User: The target is a bacterial HPt domain-containing protein, possibly just one domain of it, with this sequence: MASLSSEPRITAPALDRPIDLVHLSRVAFGDRALEREVLGLFMRQSAIQLDRLKGARTAQTFGVAAHTLKGSALGIGAQHVAIIAAEAEALAGQHDTAEAFEVLARLEARVAESHLYISQLLAGGH

The starting binder is a nanobody: QVQLVESGGGLVQAGGSLRLSCAASGFTSIPFYMYWYRQAPGKEREWVAAIMLFGLFTEYADSVKGRFTISRDNAKNTVYLQMNSLKPEDTAVYYCYVEDEDEYWGQGTQVTVSA

Structure prediction before any mutation:
């Protein structure tokens, strides 16, 4: 892909947002107040689950936290977070490995991306 | 002071139905997510179903999809699990789970499905 025989194309449409706003509007029935409430709850929930993933001492604790984060992300349309959370869930049996730590680093980045985007939405009214 | 109380478990023949309830109390706000997990003898606890605030999102384990339905009554702070077409492999202790600031588990309710 990038810089190989073909250079990367950084022209991805604005539709590659951290939150799928069409999905969010659909599940909230267009209720703007409800959309804002669940976005705020996702920010709190995702931070909690990320901390639990990073501190997990058992496969079960890791798996429950990963699954919870995945479900929360799917529910509000946070597709980037959901994808990486699903990868983490699949690694619950390997939660204390370098592979799991690398997935958690990527997950943390996507959660931070989503938090920044949500903060802009909540602060600006858009 | 937070309490999760499951009920509705019992003995049922294969093909039958049960409805589980989980009453949540002591929370300062309506829980964002409520879950059902189950644990069969000698196995690890496994996720069954989840429901988001106001029913905005539901999700099911593949093994129960199409047979189980999760719902909630936010006014009563209660989550339900309607279990249809029950199979012997559904035999387990079913736990209500809520994650907010801390993790909260109920004490569980036994479901036994006989052949």
């Amino acid at each position: 892909m990038a810089s190989l025989s073909s250079e990367p194309r950084i022209t991805a449409p604005a539709l590659d947002r951290p939150i799928d706003l069409v999905h969010l509007s659909r599940v909230a029935f267009g209720d703007r107040a409800l959309e804002r409430e669940v976005l705020g709850l996702f920010m709190r929930q995702s931070a909690i689950q990320l901390d639990r993933l990073k501190g997990a001492r058992t496969a079960q604790t890791f798996g429950v936290a990963a699954h919870t984060l995945k479900g929360s992300a799917l529910g509000i349309g946070a597709q980037h977070v959901a994808i990486i959370a699903a990868e983490a869930e699949a690694l619950a049996g390997q939660h204390d490995t370098a592979e799991a730590f690398e997935v958690l680093a990527r997950l943390e980045a996507r959660v931070a991306e989503s938090h920044l985007y949500i903060s802009q939405l909540l602060a600006g009214g858009h | 002071q937070v309490q999760l109380v499951e009920s509705g478990g019992g003995l049922v023949q294969a093909g039958g139905s049960l409805r589980l309830s989980c009453a949540a109390s002591g929370f300062t706000s309506i829980p964002f997510y409520m879950y059902w997990y189950r644990q069969a003898p000698g196995k690890e606890r496994e996720w069954v179903a989840a429901i988001m605030l106001f029913g905005l999102f539901t999700e099911y384990a593949d093994s129960v999809k199409g047979r189980f339905t999760i719902s909630r009554d936010n006014a009563k702070n209660t989550v339900y699990l309607q279990m249809n077409s029950l199979k012997p492999e559904d035999t387990a202790v079913y736990y209500c789970y809520v994650e907010d600031e801390d993790e909260y588990w109920g004490q569980g309710t036994q479901v036994t499905v006989s052949a």

Where is the site?

Expert: It lies on helices, in the stretches from His23 to Arg52 and His67 to Ile76, and includes Phe29 in a loop. Numbering runs sequentially along each chain, without an antibody scheme. Every structure here, and every rise or fall in binding, is calculated rather than measured. The starting nanobody has no reliably predicted placement on the target.

User: What happens with the nanobody mutations Phe57 to Ser in CDR2 and Glu103 to Gln in CDR3?

Expert: Computed binding goes down. Neither design settles into a dependable pose, so contacts cannot explain why. The starting design remains the current lead.

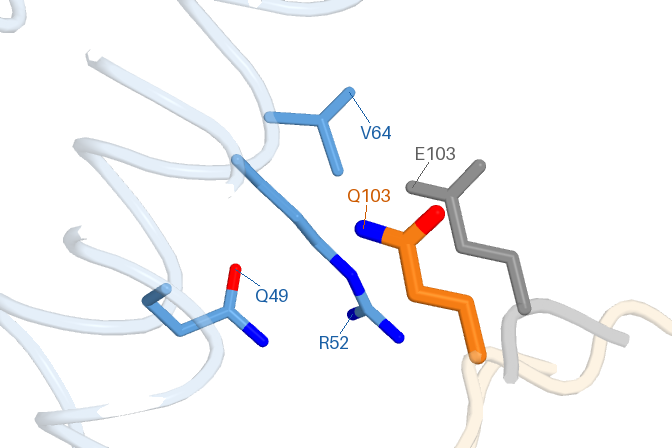
Glu103 to Gln near target Gln49, Arg52 and Val64, with the old side chain gray, the new one orange and target residues blue. Only one of the repeated predictions is pictured each time, with dashes for its possible hydrogen bonds; the discussion ignores those that don't recur across predictions.

User: And Leu53 to Val with Phe54 to Leu, both in CDR2?

Expert: Computed binding goes up, and this variant becomes the current lead. A credible pose emerges, with Val53 against target Val38 and Leu54 against target Leu34 and Val38. The smaller hydrophobic side chains may fit this nonpolar patch better, though neither can be credited alone.

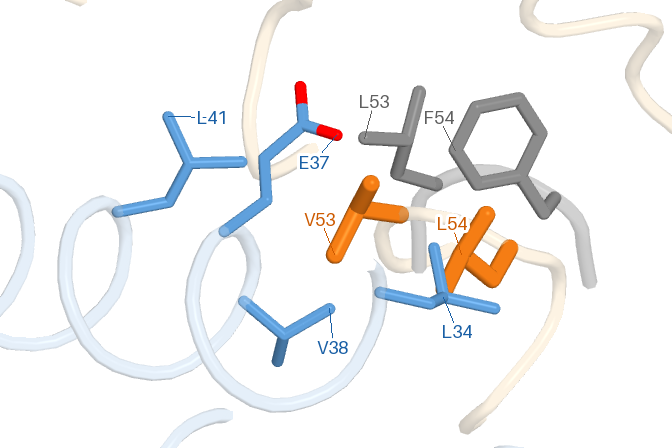
Leu53 to Val and Phe54 to Leu, with target Leu34, Glu37, Val38 and Leu41.

User: What about Ser29 to Phe and Tyr33 to Phe in CDR1?

Expert: The pair sends computed binding down, and the pose becomes uncertain. In the current lead, Ser29 hydrogen-bonds to target Arg44, while Tyr33 rests against target Thr68 and Ser72 and hydrogen-bonds to the Ser72 backbone. Both mutations remove a hydroxyl, so either lost bond could matter.

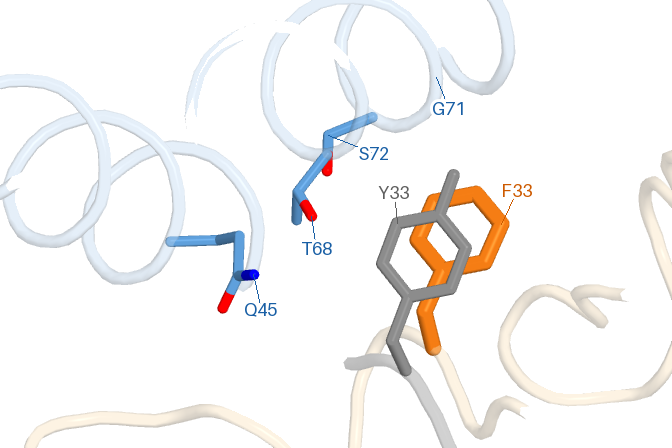
Tyr33 to Phe, with target Gln45, Thr68, Gly71 and Ser72.

User: How does Tyr33 to Lys fare alongside Leu54 to Ile?

Expert: Computed binding goes down sharply, and no trustworthy pose remains. Lysine puts a flexible, charged chain where a ring met target Thr68 and Ser72. Isoleucine branches closer to the backbone than leucine and may sit poorly against target Leu34 and Val38. Their effects cannot be separated.

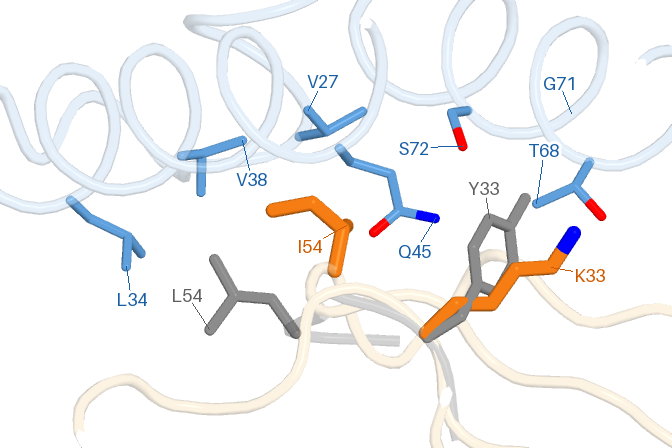
Tyr33 to Lys and Leu54 to Ile, laid onto the earlier design's pose, with target Val27, Leu34, Val38, Gln45, Thr68, Gly71 and Ser72.

User: And Tyr33 to Trp?

Expert: Computed binding goes up by a large margin, making this the current lead. Like tyrosine, Trp33 touches target Thr68 and hydrogen-bonds to Ser72, but it also reaches Gln45 and Gly71. A broad ring with a hydrogen-bond donor probably suits the open surface left by glycine's missing side chain. Binder Phe57 gains target Leu74, while Ser29 loses its bond to Arg44 and Ile30 leaves Leu41.

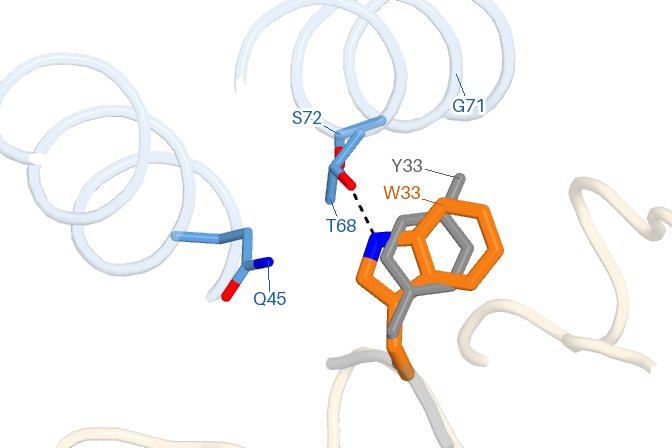
Tyr33 to Trp, with target Gln45, Thr68, Gly71 and Ser72.

User: What does Val53 to Met do?

Expert: It drives computed binding far down. Valine touches only target Val38, whereas methionine also reaches Glu37 and Leu41. However, binder Ile30 loses target Glu37, Met52 loses Ser72 and Leu54 loses Ala28. The longer chain seems to displace its neighbors, so the current lead keeps valine.

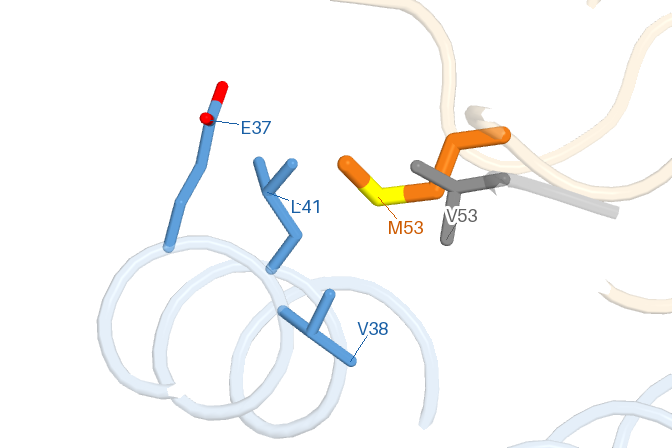
Val53 to Met, with target Glu37, Val38 and Leu41.

User: How about Ile30 to Glu in CDR1?

Expert: Computed binding goes down. Isoleucine lies against target Glu37, and glutamate brings a second negative charge close to it, probably causing repulsion. Binder Val53, Leu54 and Leu56 also lose target Val38, Ala28 and Gly75, respectively.

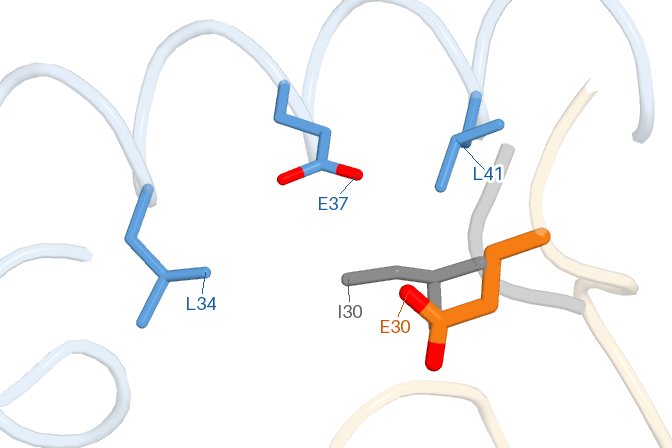
Ile30 to Glu, with target Leu34, Glu37 and Leu41.

User: What comes of Phe32 to Asn with Trp33 to Tyr in CDR1?

Expert: Down goes computed binding, steeply, and the placement turns unreliable. Phe32 sits against target Leu41, Phe42, Gln45 and Ser72, a partly hydrophobic surface that small, polar asparagine is unlikely to cover. Returning to tyrosine also undoes an earlier gain, so both mutations may contribute.

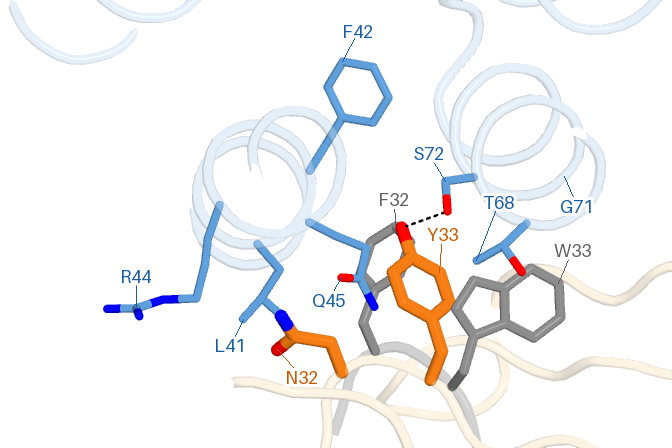
Phe32 to Asn and Trp33 to Tyr, with target Leu41, Phe42, Arg44, Gln45, Thr68, Gly71 and Ser72.

User: And Ile30 to Asn?

Expert: With this mutation, computed binding goes down. Where isoleucine leans on target Glu37, asparagine only grazes Glu37 and Leu41, and binder Phe57 loses target Leu74. Asparagine is neutral, so repulsion cannot explain both substitutions here; the position seems to prefer nonpolar bulk.

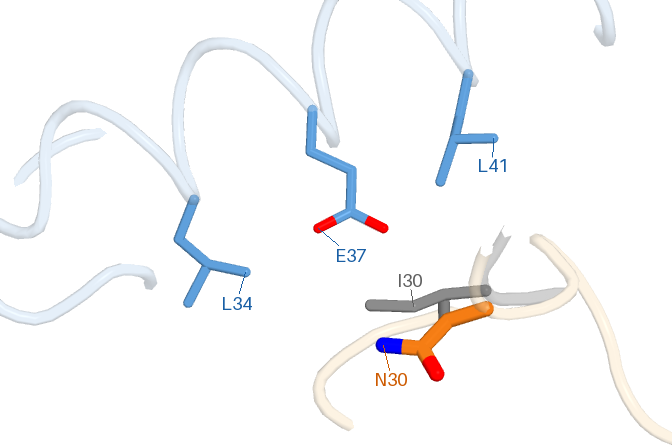
Ile30 to Asn, with target Leu34, Glu37 and Leu41.

User: What about Val53 to Leu, plus Glu101 to Asp in CDR3?

Expert: Together they take computed binding down. Leu53 adds target Leu41 to valine's contact with Val38. Asp101 forms a salt bridge with target Arg44, which glutamate only brushed, and binder Glu103 forms another with Arg52. Yet Leu54 loses target Ala28 and Val38. As with methionine, a larger residue at 53 may unseat Leu54, though this pair does not isolate that effect.

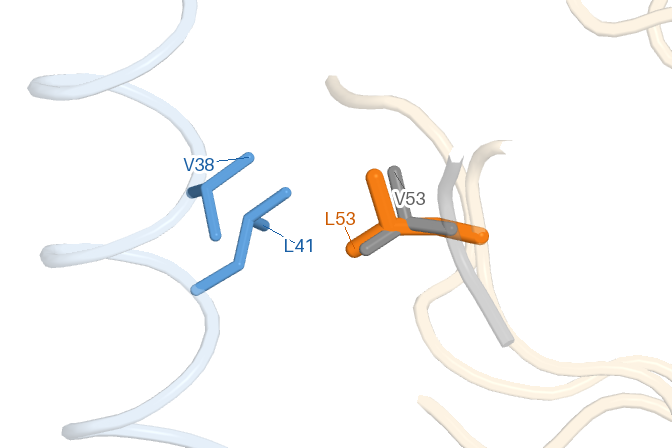
Val53 to Leu, with target Val38 and Leu41.

User: How does Phe32 to Leu turn out?

Expert: Computed binding goes a long way down. Leucine keeps target Leu41 and Gln45 but misses Phe42 and Ser72. Binder Trp33 also loses target Gln45, although Ser29 regains its bond to Arg44. Hydrophobicity alone appears insufficient without the ring's reach and aromatic contact with Phe42.

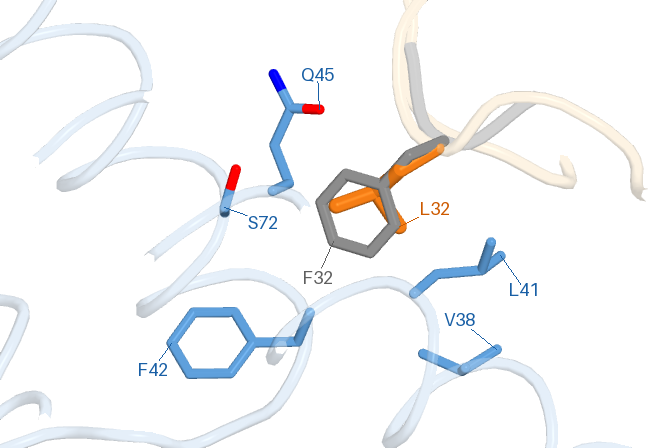
Phe32 to Leu, with target Val38, Leu41, Phe42, Gln45 and Ser72.

User: And Gly55 to Pro in CDR2?

Expert: This moves computed binding up, and the variant becomes the current lead. Neither residue touches the target consistently, but binder Val53 gains target Leu41, and Leu54 gains Val27 and Ile76. Meanwhile Trp33 loses Gln45, Leu56 loses Gly75 and Phe57 loses Gly71. Proline restricts the backbone and may hold the loop in a shape that seats Leu54 better.

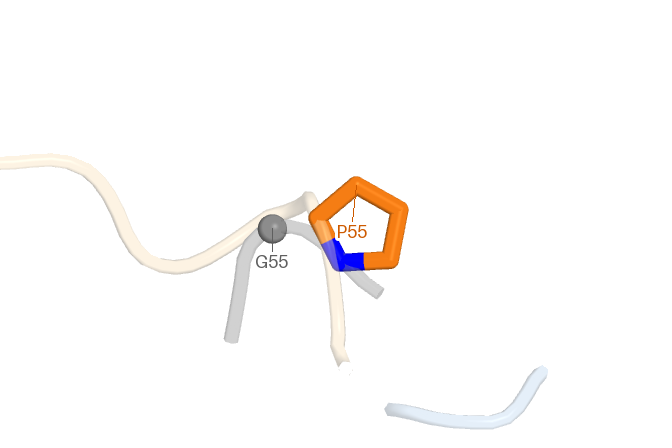
Gly55 to Pro, with no target residue close enough to be drawn.

User: What follows from Phe57 to Pro with Asp100 to Glu in CDR3?

Expert: Computed binding goes down heavily. Phe57 covers target Val27 and Gly75, whereas proline only skims Gly75. Glu100 keeps aspartate's salt bridge with target Arg44 and adds a backbone hydrogen bond to Arg52. Elsewhere, binder Met52 loses target Ser72, Leu56 loses Phe29 and Glu99 loses its bond to Gln49. The missing ring is a plausible cause, but either mutation could be responsible.

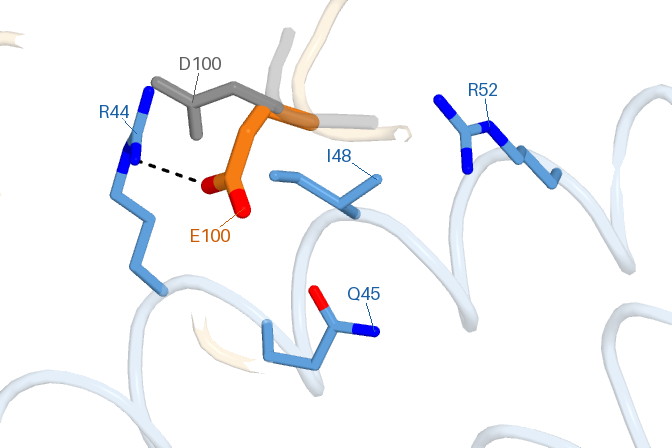
Asp100 to Glu, with target Arg44, Gln45, Ile48 and Arg52.

User: What about Leu54 to His?

Expert: The result is a large step down in computed binding. Leucine nestles among target Val27, Ala28, Leu34, Val38 and Ile76, while histidine retains only Val27. Its polar ring probably suits this hydrophobic pocket poorly. Binder Met52, Leu56 and Phe57 also lose contacts, despite new ones from Ser29 to target Arg44 and Phe57 to Leu74.

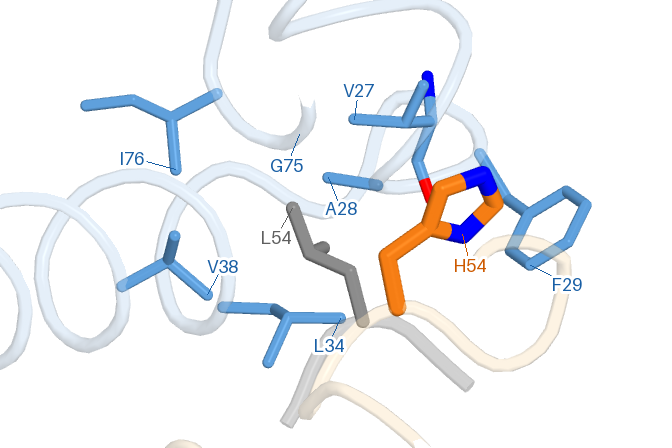
Leu54 to His, with target Val27, Ala28, Phe29, Leu34, Val38, Gly75 and Ile76.

User: And Ala50 to Asn in CDR2 with Glu99 to Gln in CDR3?

Expert: Computed binding goes up, so both enter the current lead. Position 50 makes no lasting target contact either way. Gln99 keeps glutamate's hydrogen bond to target Gln49 and its contact with Arg52, but gives up the Arg52 salt bridge. Binder Glu101 now lies against target Ile48. These contacts do not clearly explain the gain or assign it to either mutation.

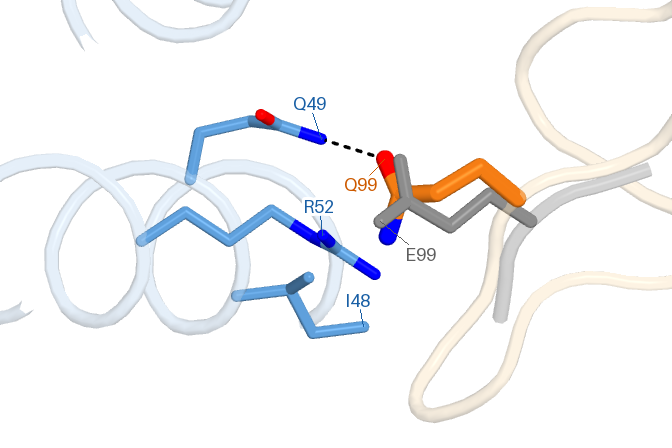
Glu99 to Gln, with target Ile48, Gln49 and Arg52.

User: Which design is best overall, and what does this target want?

Expert: The best combines Trp33, Asn50, Val53, Leu54, Pro55 and Gln99, with a confidently modelled interface and computed binding far above the start: QVQLVESGGGLVQAGGSLRLSCAASGFTSIPFWMYWYRQAPGKEREWVANIMVLPLFTEYADSVKGRFTISRDNAKNTVYLQMNSLKPEDTAVYYCYVQDEDEYWGQGTQVTVSA

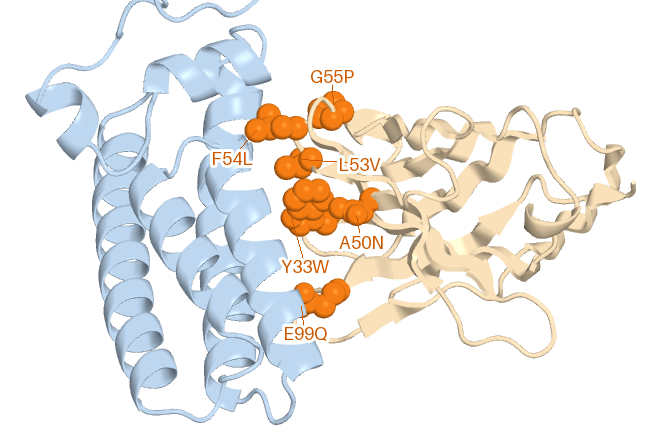
The whole final complex, with the target pale blue, the binder pale orange and side chains that differ from the start as orange spheres.

The predictions favor a closely fitted hydrophobic CDR2: leucine at 54 in the target pocket of Val27, Ala28, Leu34, Val38 and Ile76, compact valine at 53 against Val38 and Leu41, and proline at 55, probably shaping the loop. Binder Met52, Leu56 and Phe57 extend this surface over target Val27, Phe29, Ser72 and Gly75.

In CDR1, they favor nonpolar Ile30 against target Leu41, aromatic Phe32 against Leu41 and Phe42, and Trp33 covering Gly71 while hydrogen-bonding to Ser72. Polar contacts complete the modelled interface: binder Asp100 and Glu101 pair with target Arg44, Gln99 bonds to Gln49, and Glu59 bonds to His67.

The predictions disfavor longer side chains at 53, polar ones at 30 or 54, negative charge beside target Glu37, and smaller replacements for the rings at 32 and 33. Added contacts or salt bridges do not ensure better computed binding when neighboring residues lose their fit.